Q: The target is a type II toxin-antitoxin system HicB family antitoxin from Selenomonadaceae: MSHRFFSPAIFDPEDIGFSVYIPDTPGCMTQGDTMEEGMHMAQDAIELMLEDKRPDQYPKPSTPEVLEITGRQFVKIIKCNM

The starting antibody Fv, with heavy (HC) and light (LC) chains each numbered sequentially, is: VH: QVQLQESGPGLVKPSETLSLTCTVSGFSVRGSILHWVRQAPGKGLEWLGVIDGKGKTLYNTPFTSRLTISVDTSKNQFSLKLSSVTAADTAVYYCARLRRRTLDHWGQGTLVTVSS VL: EIVLTQSPDFQSVTPKEKVTITCRASQSVKSQLHWYQQKPDQSPKLLIKHASTLESGIPSRFSGSGSGTDFTLTINSLEAEDAATYYCQQSIIMPLTFGQGTKLEIK

Predicted complex (target, then binder):
Amino acid sequence: MSHRFFSPAIFDPEDIGFSVYIPDTPGCMTQGDTMEEGMHMAQDAIELMLEDKRPDQYPKPSTPEVLEITGRQFVKIIKCNM
Amino acid sequence: QVQLQESGPGLVKPSETLSLTCTVSGFSVRGSILHWVRQAPGKGLEWLGVIDGKGKTLYNTPFTSRLTISVDTSKNQFSLKLSSVTAADTAVYYCARLRRRTLDHWGQGTLVTVSS
Amino acid sequence: EIVLTQSPDFQSVTPKEKVTITCRASQSVKSQLHWYQQKPDQSPKLLIKHASTLESGIPSRFSGSGSGTDFTLTINSLEAEDAATYYCQQSIIMPLTFGQGTKLEIK
């Protein structure tokens, strides 16, 4: 029925809000005016990008420690309801 | 106020590289997200790609091998290069700023014709 | 990729009439659906953002509604200056995609 999936997302501050990148879901990039909005936009994008995949086809989430973070970037964990 | 202006050669020969500049004013390219969109004569809008304030890009799938979008913070400019052009690349090219998840300001557009 | 299909492709309308344009998405875009107006030889202009929010400076005769897959742009009392092509656009995932356009002309 539903399936929980957790993915790291890299938040990169812009002049207004954040660019948000999902390193483990290629082509999954979004934007939010606040951190909370960015987390919601990331969840929506991931859920949609993976909608047609079975759980065994989901990309394996990276741990935050292995992600390359530069400057003022930071990582948030996105909870997806699949 | 906020203004975007595309510029570049209006005529490009087949197989050559189309090269455009988007000059912006009223905001800094640093910390800004910019999209390129094109429109063939009499046709609809086609998204080409995006660049963020740090130079990270994402391109539409048909263009991944031919398209380069870049930013020059010292000139407050974005650039687009499309290699190996054909007549199918004839279009008006727009740059547009993303704010609040919308393309809120567009340049006036520049027509590029691909012809021998 | 999310395909947006507009209806109608073309409509000839009389001033002061109500005009309705629809946009159907191939997958749910929730409320991440926007409307642009493009007059001849001009760049697109943002009208409606996030399905129903009117952009600053846009006349109140324009309104938008819908969520998920079915969206509507309404012009409640058409004016001559509203002759243009209208596009819907989704921003829930990249690539960003546009509807094919709806051209409105004045009778």

A: All structures, and all verdicts on whether a mutation strengthens, weakens or maintains binding, are computed rather than measured.

Q: What does LC Ile92→Leu do? The isoleucine rests against target Asp44 and Leu48.

A: The design is far inferior to the start by the score. No reliable pose emerges, so contacts cannot explain why.

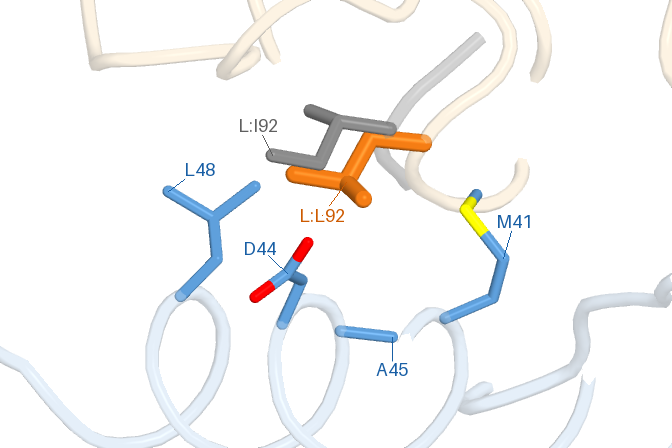
LC Ile92→Leu beside target Asp44 and Leu48, with the old side chain gray, the new one orange and target residues blue. Throughout, dashed lines are the polar contacts of just the one model drawn; the discussion ignores those that don't recur across predictions.

Q: And HC Asp52→Phe? The aspartate hydrogen-bonds to target Tyr21, close to Asp12 and Glu14.

A: It outperforms the start in silico and becomes the running best. Phenylalanine lies against target Ser19, Tyr21 and Met29, and HC Lys56 also reaches Met29. Replacing charge repulsion with hydrophobic packing probably helps.

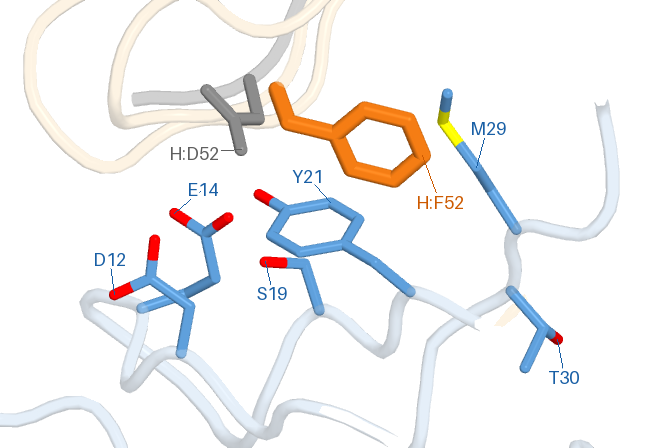
HC Asp52→Phe among target Asp12, Glu14, Ser19, Tyr21 and Met29.

Q: What about HC Ile33→Phe, where isoleucine touches target Glu14 and Gln31?

A: This badly underperforms the running best in silico. The ring meets target Ser19 and Met29, but HC Gly31 and Lys54 lose hydrogen bonds to the target backbone, and LC Ile92 leaves target Leu48. In this background, accommodating the ring may cost too much elsewhere.

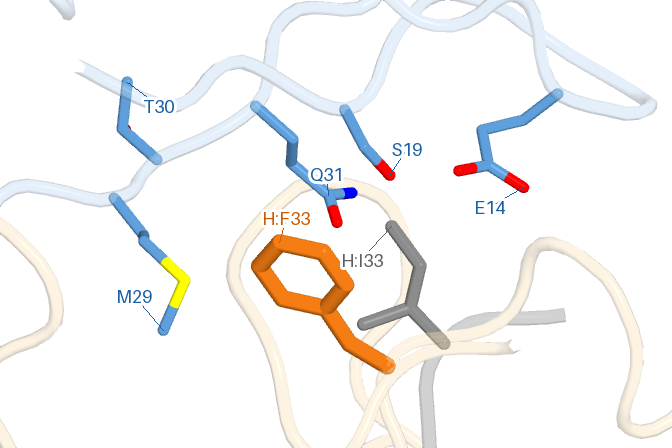
HC Ile33→Phe with target Glu14, Ser19, Met29 and Gln31.

Q: How does HC Lys56→Trp + LC Ile92→Gly fare? The lysine contacts target Tyr21 and Met29, the isoleucine Asp44 and Leu48.

A: By the score, it is far inferior. Tryptophan spreads over target Ile10, Asp12, Ser19 and Tyr21, while glycine only grazes Ala45 and Leu48. Lost packing on that helix may matter, though neither mutation is isolated.

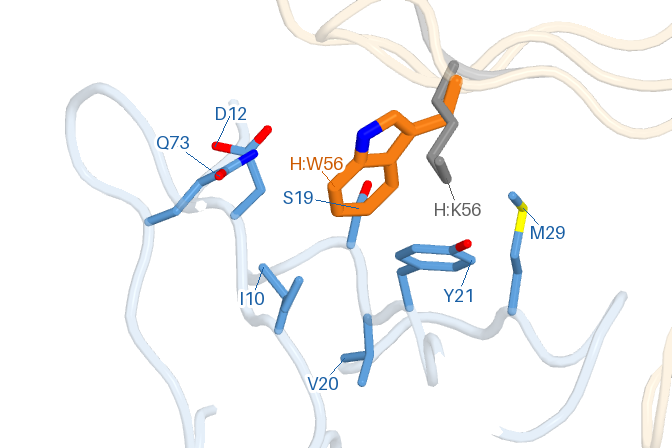
HC Lys56→Trp with target Ile10, Asp12, Ser19 and Tyr21.

Q: And HC Ile33→Thr + HC Leu98→Asp? Both old residues touch target Gln31, and the isoleucine also touches Glu14.

A: The pair underperforms heavily in silico. Threonine hydrogen-bonds to target Glu14 and aspartate to Gln31. These bonds may not repay the lost packing and the extra negative charge facing an acidic surface.

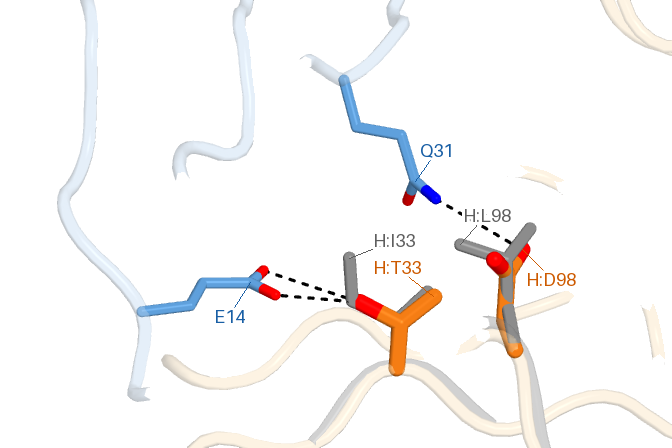
HC Ile33→Thr + HC Leu98→Asp beside target Glu14 and Gln31.

Q: What of HC Phe52→Leu + HC Leu98→Phe? The old ring covers target Ser19, Tyr21 and Met29, and the old leucine meets Gln31.

A: This design is superior by the score, and both mutations carry forward. HC Leu52 keeps target Ser19 and Met29. HC Phe98 only brushes target Gln31, but HC Arg101 gains hydrogen bonds and packing there. The loop may sit better, though the credit cannot be divided.

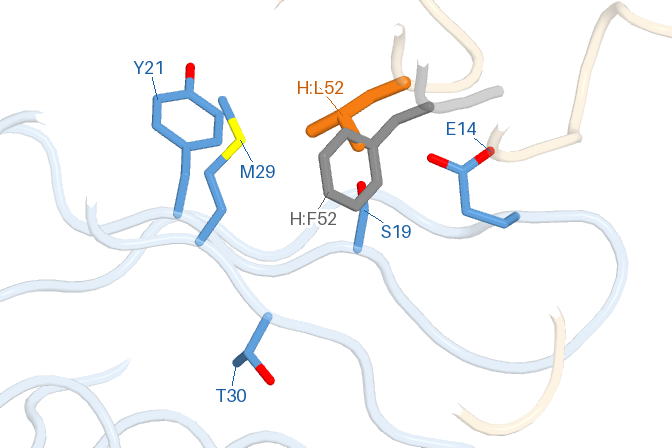
HC Phe52→Leu with target Ser19, Tyr21 and Met29.

Q: How about HC Ile33→Phe + HC Arg99→Gln? The isoleucine now contacts target Ser19 and Gln31, the arginine Ile16.

A: It outperforms the running best in silico and takes its place. The ring contacts target Ser19, Met29, Thr30 and Gln31, while the glutamine hardly reaches Gln31. HC Phe98 gains packing and a backbone hydrogen bond there. Since HC Phe33 fared poorly before, its value probably depends on the changes at HC 52, 98 or 99.

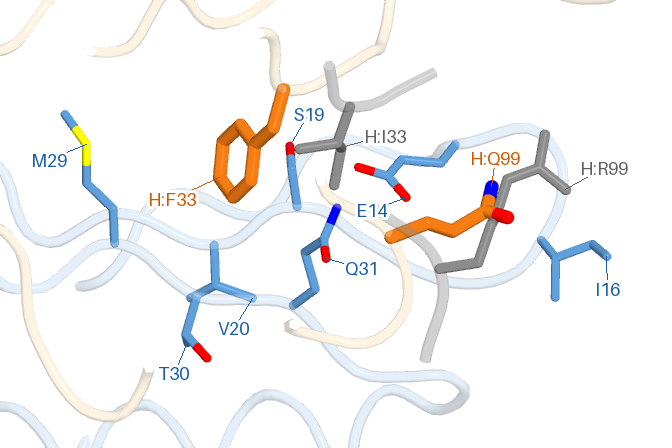
HC Ile33→Phe + HC Arg99→Gln with target Ile16, Ser19, Met29, Thr30 and Gln31.

Q: And HC Phe33→Val + HC Arg101→Gly? The ring has those same contacts, while the arginine engages target Gln31 and Met41 and forms a salt bridge with Glu37.

A: The result is far inferior by the score, with no dependable pose. Shrinking both side chains plausibly removes too much packing and charge pairing.

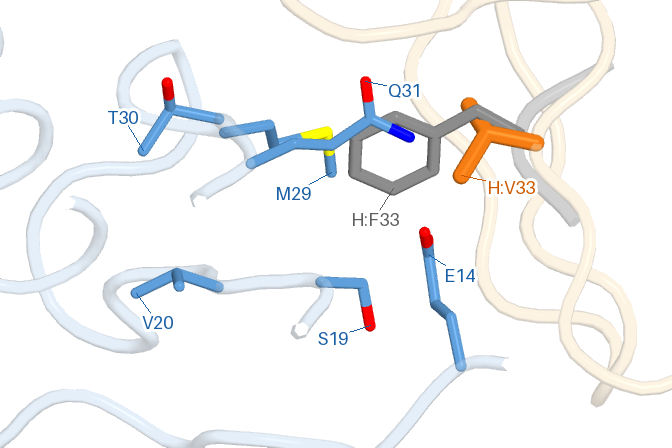
HC Phe33→Val, overlaid on the earlier design's pose, near target Ser19, Met29 and Gln31.

Q: What happens with HC Phe98→Met + LC Ile93→Leu? The phenylalanine contacts target Gln31, the isoleucine Ala45, Leu48 and Met49.

A: It is about level in silico, so the running best stays. Both replacements keep those contacts, which suggests that these hydrophobic side chains can fill similar roles.

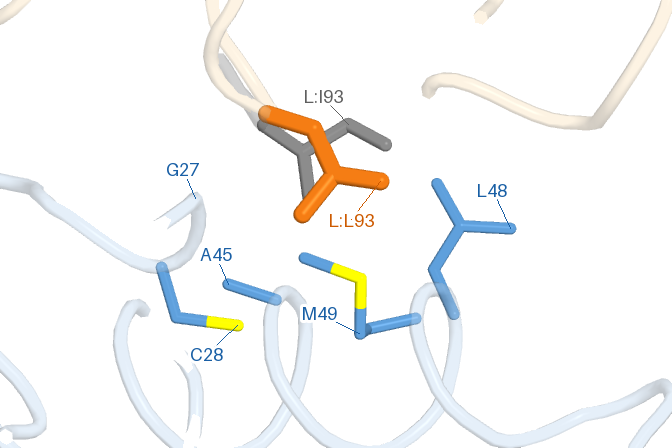
LC Ile93→Leu against target Ala45, Leu48 and Met49.

Q: And HC Phe98→Arg + LC Ile92→Val, changing the ring at target Gln31 and the isoleucine at Asp44 and Leu48?

A: In silico it underperforms by a wide margin. The complex cannot be placed with confidence, leaving the cause unresolved.

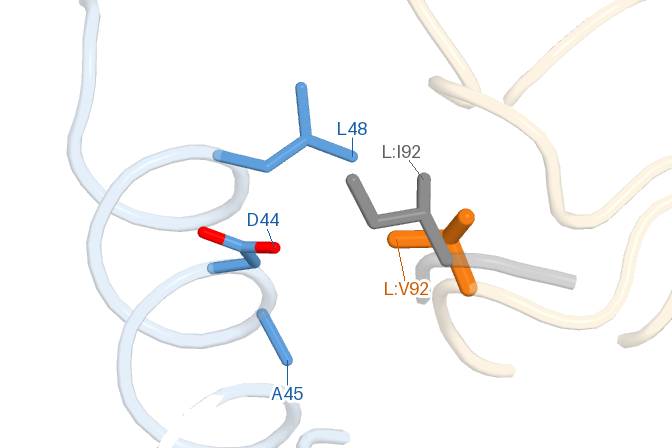
LC Ile92→Val near target Asp44, Ala45 and Leu48.

Q: What about HC Lys54→Arg + LC Met94→Asn? The lysine pairs with target Asp12. The methionine lies against target Gly27 and Met29, with a backbone hydrogen bond to Gly27.

A: That design is much inferior by the score. Arginine keeps the salt bridge, while asparagine hydrogen-bonds to the backbone of target Gly27 and Met29. Losing methionine's nonpolar packing is a plausible cause.

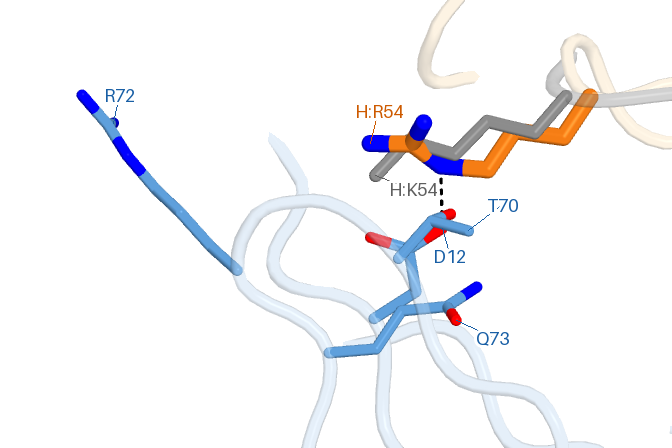
HC Lys54→Arg with target Asp12 and Gln73.

Q: How does HC Phe33→Arg + HC Phe98→Met do? Both rings touch target Gln31, and the first also covers Ser19, Met29 and Thr30.

A: It underperforms severely in silico and has no trustworthy pose. HC Met98 was tolerated in another pairing, so suspicion falls on arginine, whose charge may be costly to bury.

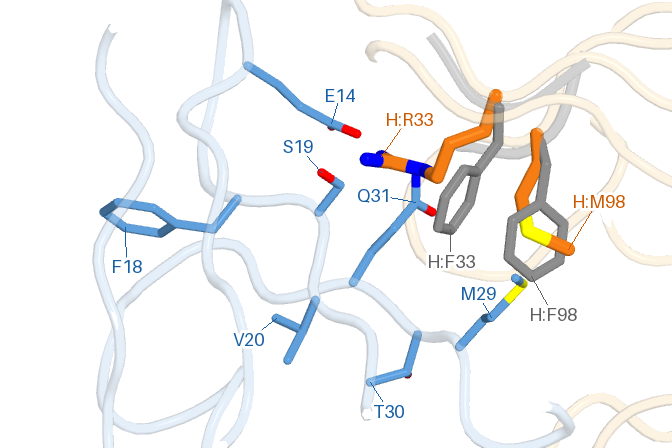
HC Phe33→Arg + HC Phe98→Met, overlaid on the earlier design's pose, near target Ser19, Met29 and Gln31.

Q: And HC Lys54→Arg alone, at the salt bridge with target Asp12?

A: By the score it roughly ties, and it is not kept. Arginine preserves the bridge and adds contact with target Gln73. This points to LC Met94→Asn as the damaging part of the earlier pair.

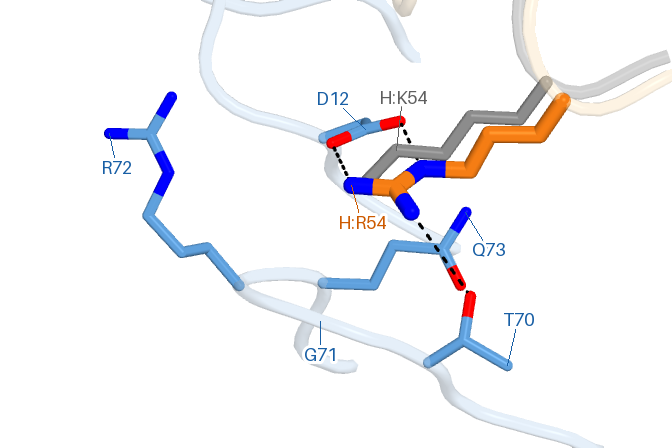
HC Lys54→Arg beside target Asp12, Thr70 and Gln73.

Q: What does HC Phe33→Asn do, removing the ring from target Ser19, Met29, Thr30 and Gln31?

A: It performs about equally in silico, and the running best stands. Asparagine hydrogen-bonds to target Glu14 and Ser19, and HC Gly31 and Lys54 regain bonds to the target backbone. These gains seem to offset lost contacts around target Met29 and Gly27.

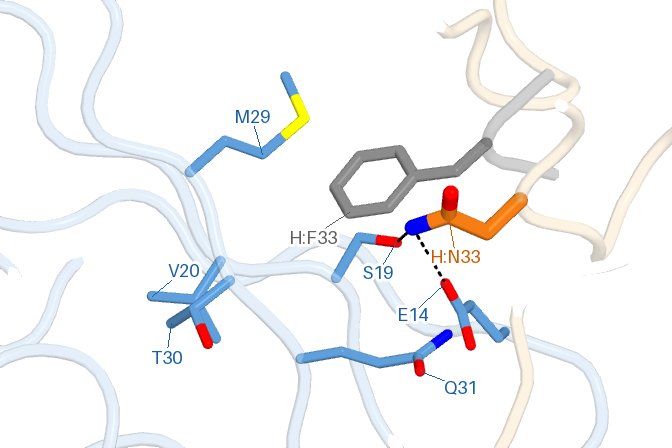
HC Phe33→Asn with target Glu14, Ser19 and Met29.

Q: And HC Phe98→Leu + HC Arg100→Gly? Both backbones hydrogen-bond to target Gln31, and the arginine forms a salt bridge with Asp33.

A: The design is far inferior by the score, without a credible pose. Losing the bridge and loosening the loop could hurt, but so could the leucine.

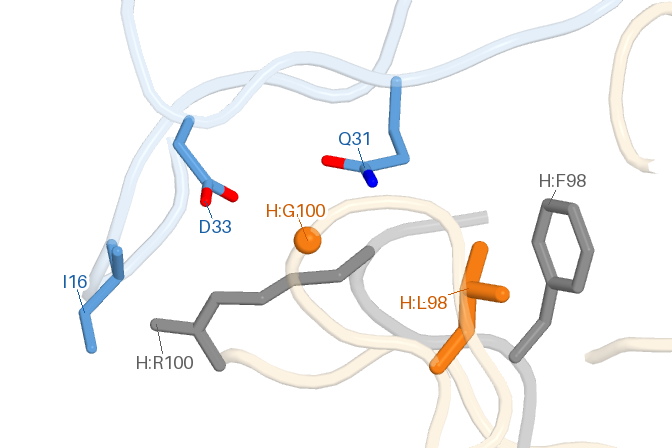
HC Phe98→Leu + HC Arg100→Gly near target Ile16, Gln31 and Asp33.

Q: What of HC Leu58→Met + LC Ile92→Leu? The old leucine touches target Pro26 and Met29, the isoleucine Asp44 and Leu48.

A: It is comparable in silico and does not carry forward. Methionine contacts target Gly27 and Met29, while the new leucine keeps Asp44 and Leu48 and adds Ala45. LC Leu92 fared badly in the starting design, so its effect appears to depend on context.

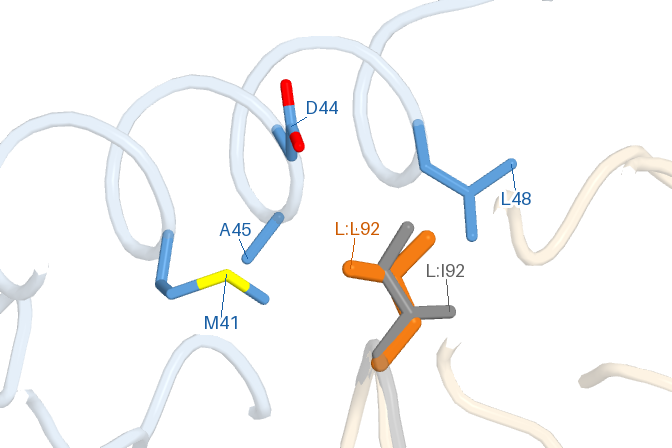
LC Ile92→Leu with target Met41, Asp44, Ala45 and Leu48.

Q: How about HC Phe98→Leu alone, where the ring rests on target Gln31?

A: It underperforms sharply in silico. Leucine scarcely contacts target Gln31, HC Leu52 loses target Tyr21, and LC Met94 loses target Gly27. Phenylalanine or methionine may supply reach that leucine lacks here. This mutation could also account for the result with HC Arg100→Gly.

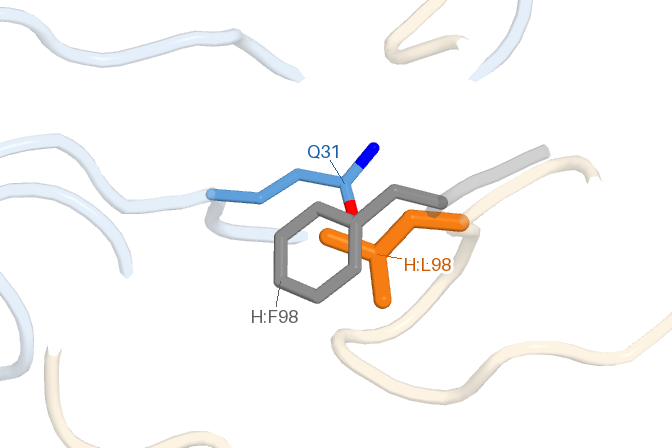
HC Phe98→Leu beside target Gln31.

Q: And HC Leu58→Trp + LC Ile92→Leu? The old leucine sits on target Pro26 and Met29, the isoleucine on Asp44 and Leu48.

A: By the score, this is greatly inferior. LC Leu92 keeps its partners, but tryptophan contacts only target Gly27. HC Leu52 loses target Met29, and LC Met94 loses its backbone bond to target Gly27. The matching design with HC Met58 was tolerated, so tryptophan's bulk is the likely problem.

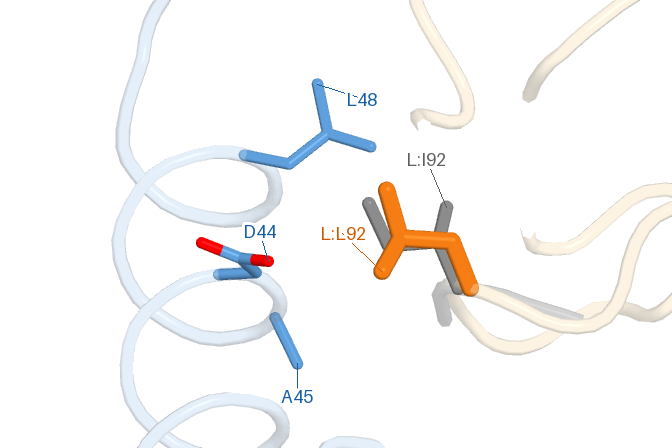
LC Ile92→Leu against target Asp44, Ala45 and Leu48.

Q: Which design is best overall?

A: The one carrying HC Ile33→Phe + HC Asp52→Leu + HC Leu98→Phe + HC Arg99→Gln, with LC unchanged. It is far superior to the start by the score, and its interface is confidently predicted.

Its sequence is: VH: QVQLQESGPGLVKPSETLSLTCTVSGFSVRGSFLHWVRQAPGKGLEWLGVILGKGKTLYNTPFTSRLTISVDTSKNQFSLKLSSVTAADTAVYYCARFQRRTLDHWGQGTLVTVSS VL: EIVLTQSPDFQSVTPKEKVTITCRASQSVKSQLHWYQQKPDQSPKLLIKHASTLESGIPSRFSGSGSGTDFTLTINSLEAEDAATYYCQQSIIMPLTFGQGTKLEIK

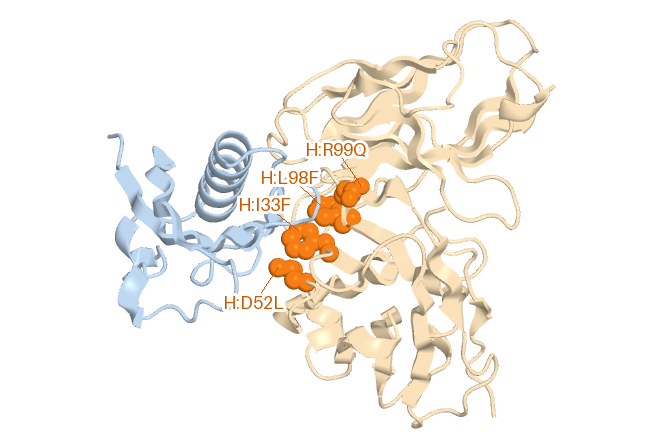
The whole final complex, with the target pale blue, the binder pale orange and side chains that differ from the start as orange spheres.

Q: What does this target want from a binder?

A: The predictions favor hydrophobic packing around target Tyr21 and Met29, with leucine or phenylalanine at HC 52, leucine or methionine at HC 58, and methionine at LC 94. HC 33 suits phenylalanine in the final background, where hydrogen-bonding asparagine does about as well. At target Gln31, they favor phenylalanine or methionine at HC 98, along with backbone hydrogen bonds from that loop. Aliphatic side chains at LC 92 and 93 cover the helix around target Leu48.

In the best model, positive residues meet the target's acids: HC Lys54 with Asp12, HC Arg100 with Asp33, HC Arg101 with Glu37, and LC Lys30 with Asp44. No design isolates the worth of these bridges.

The predictions disfavor aspartate at HC 52, tryptophan at HC 58, asparagine at LC 94 and a return to leucine at HC 98. With less certainty, since the mutations came in pairs, they also argue against charges at HC 33 or 98 and glycine in place of contacting side chains.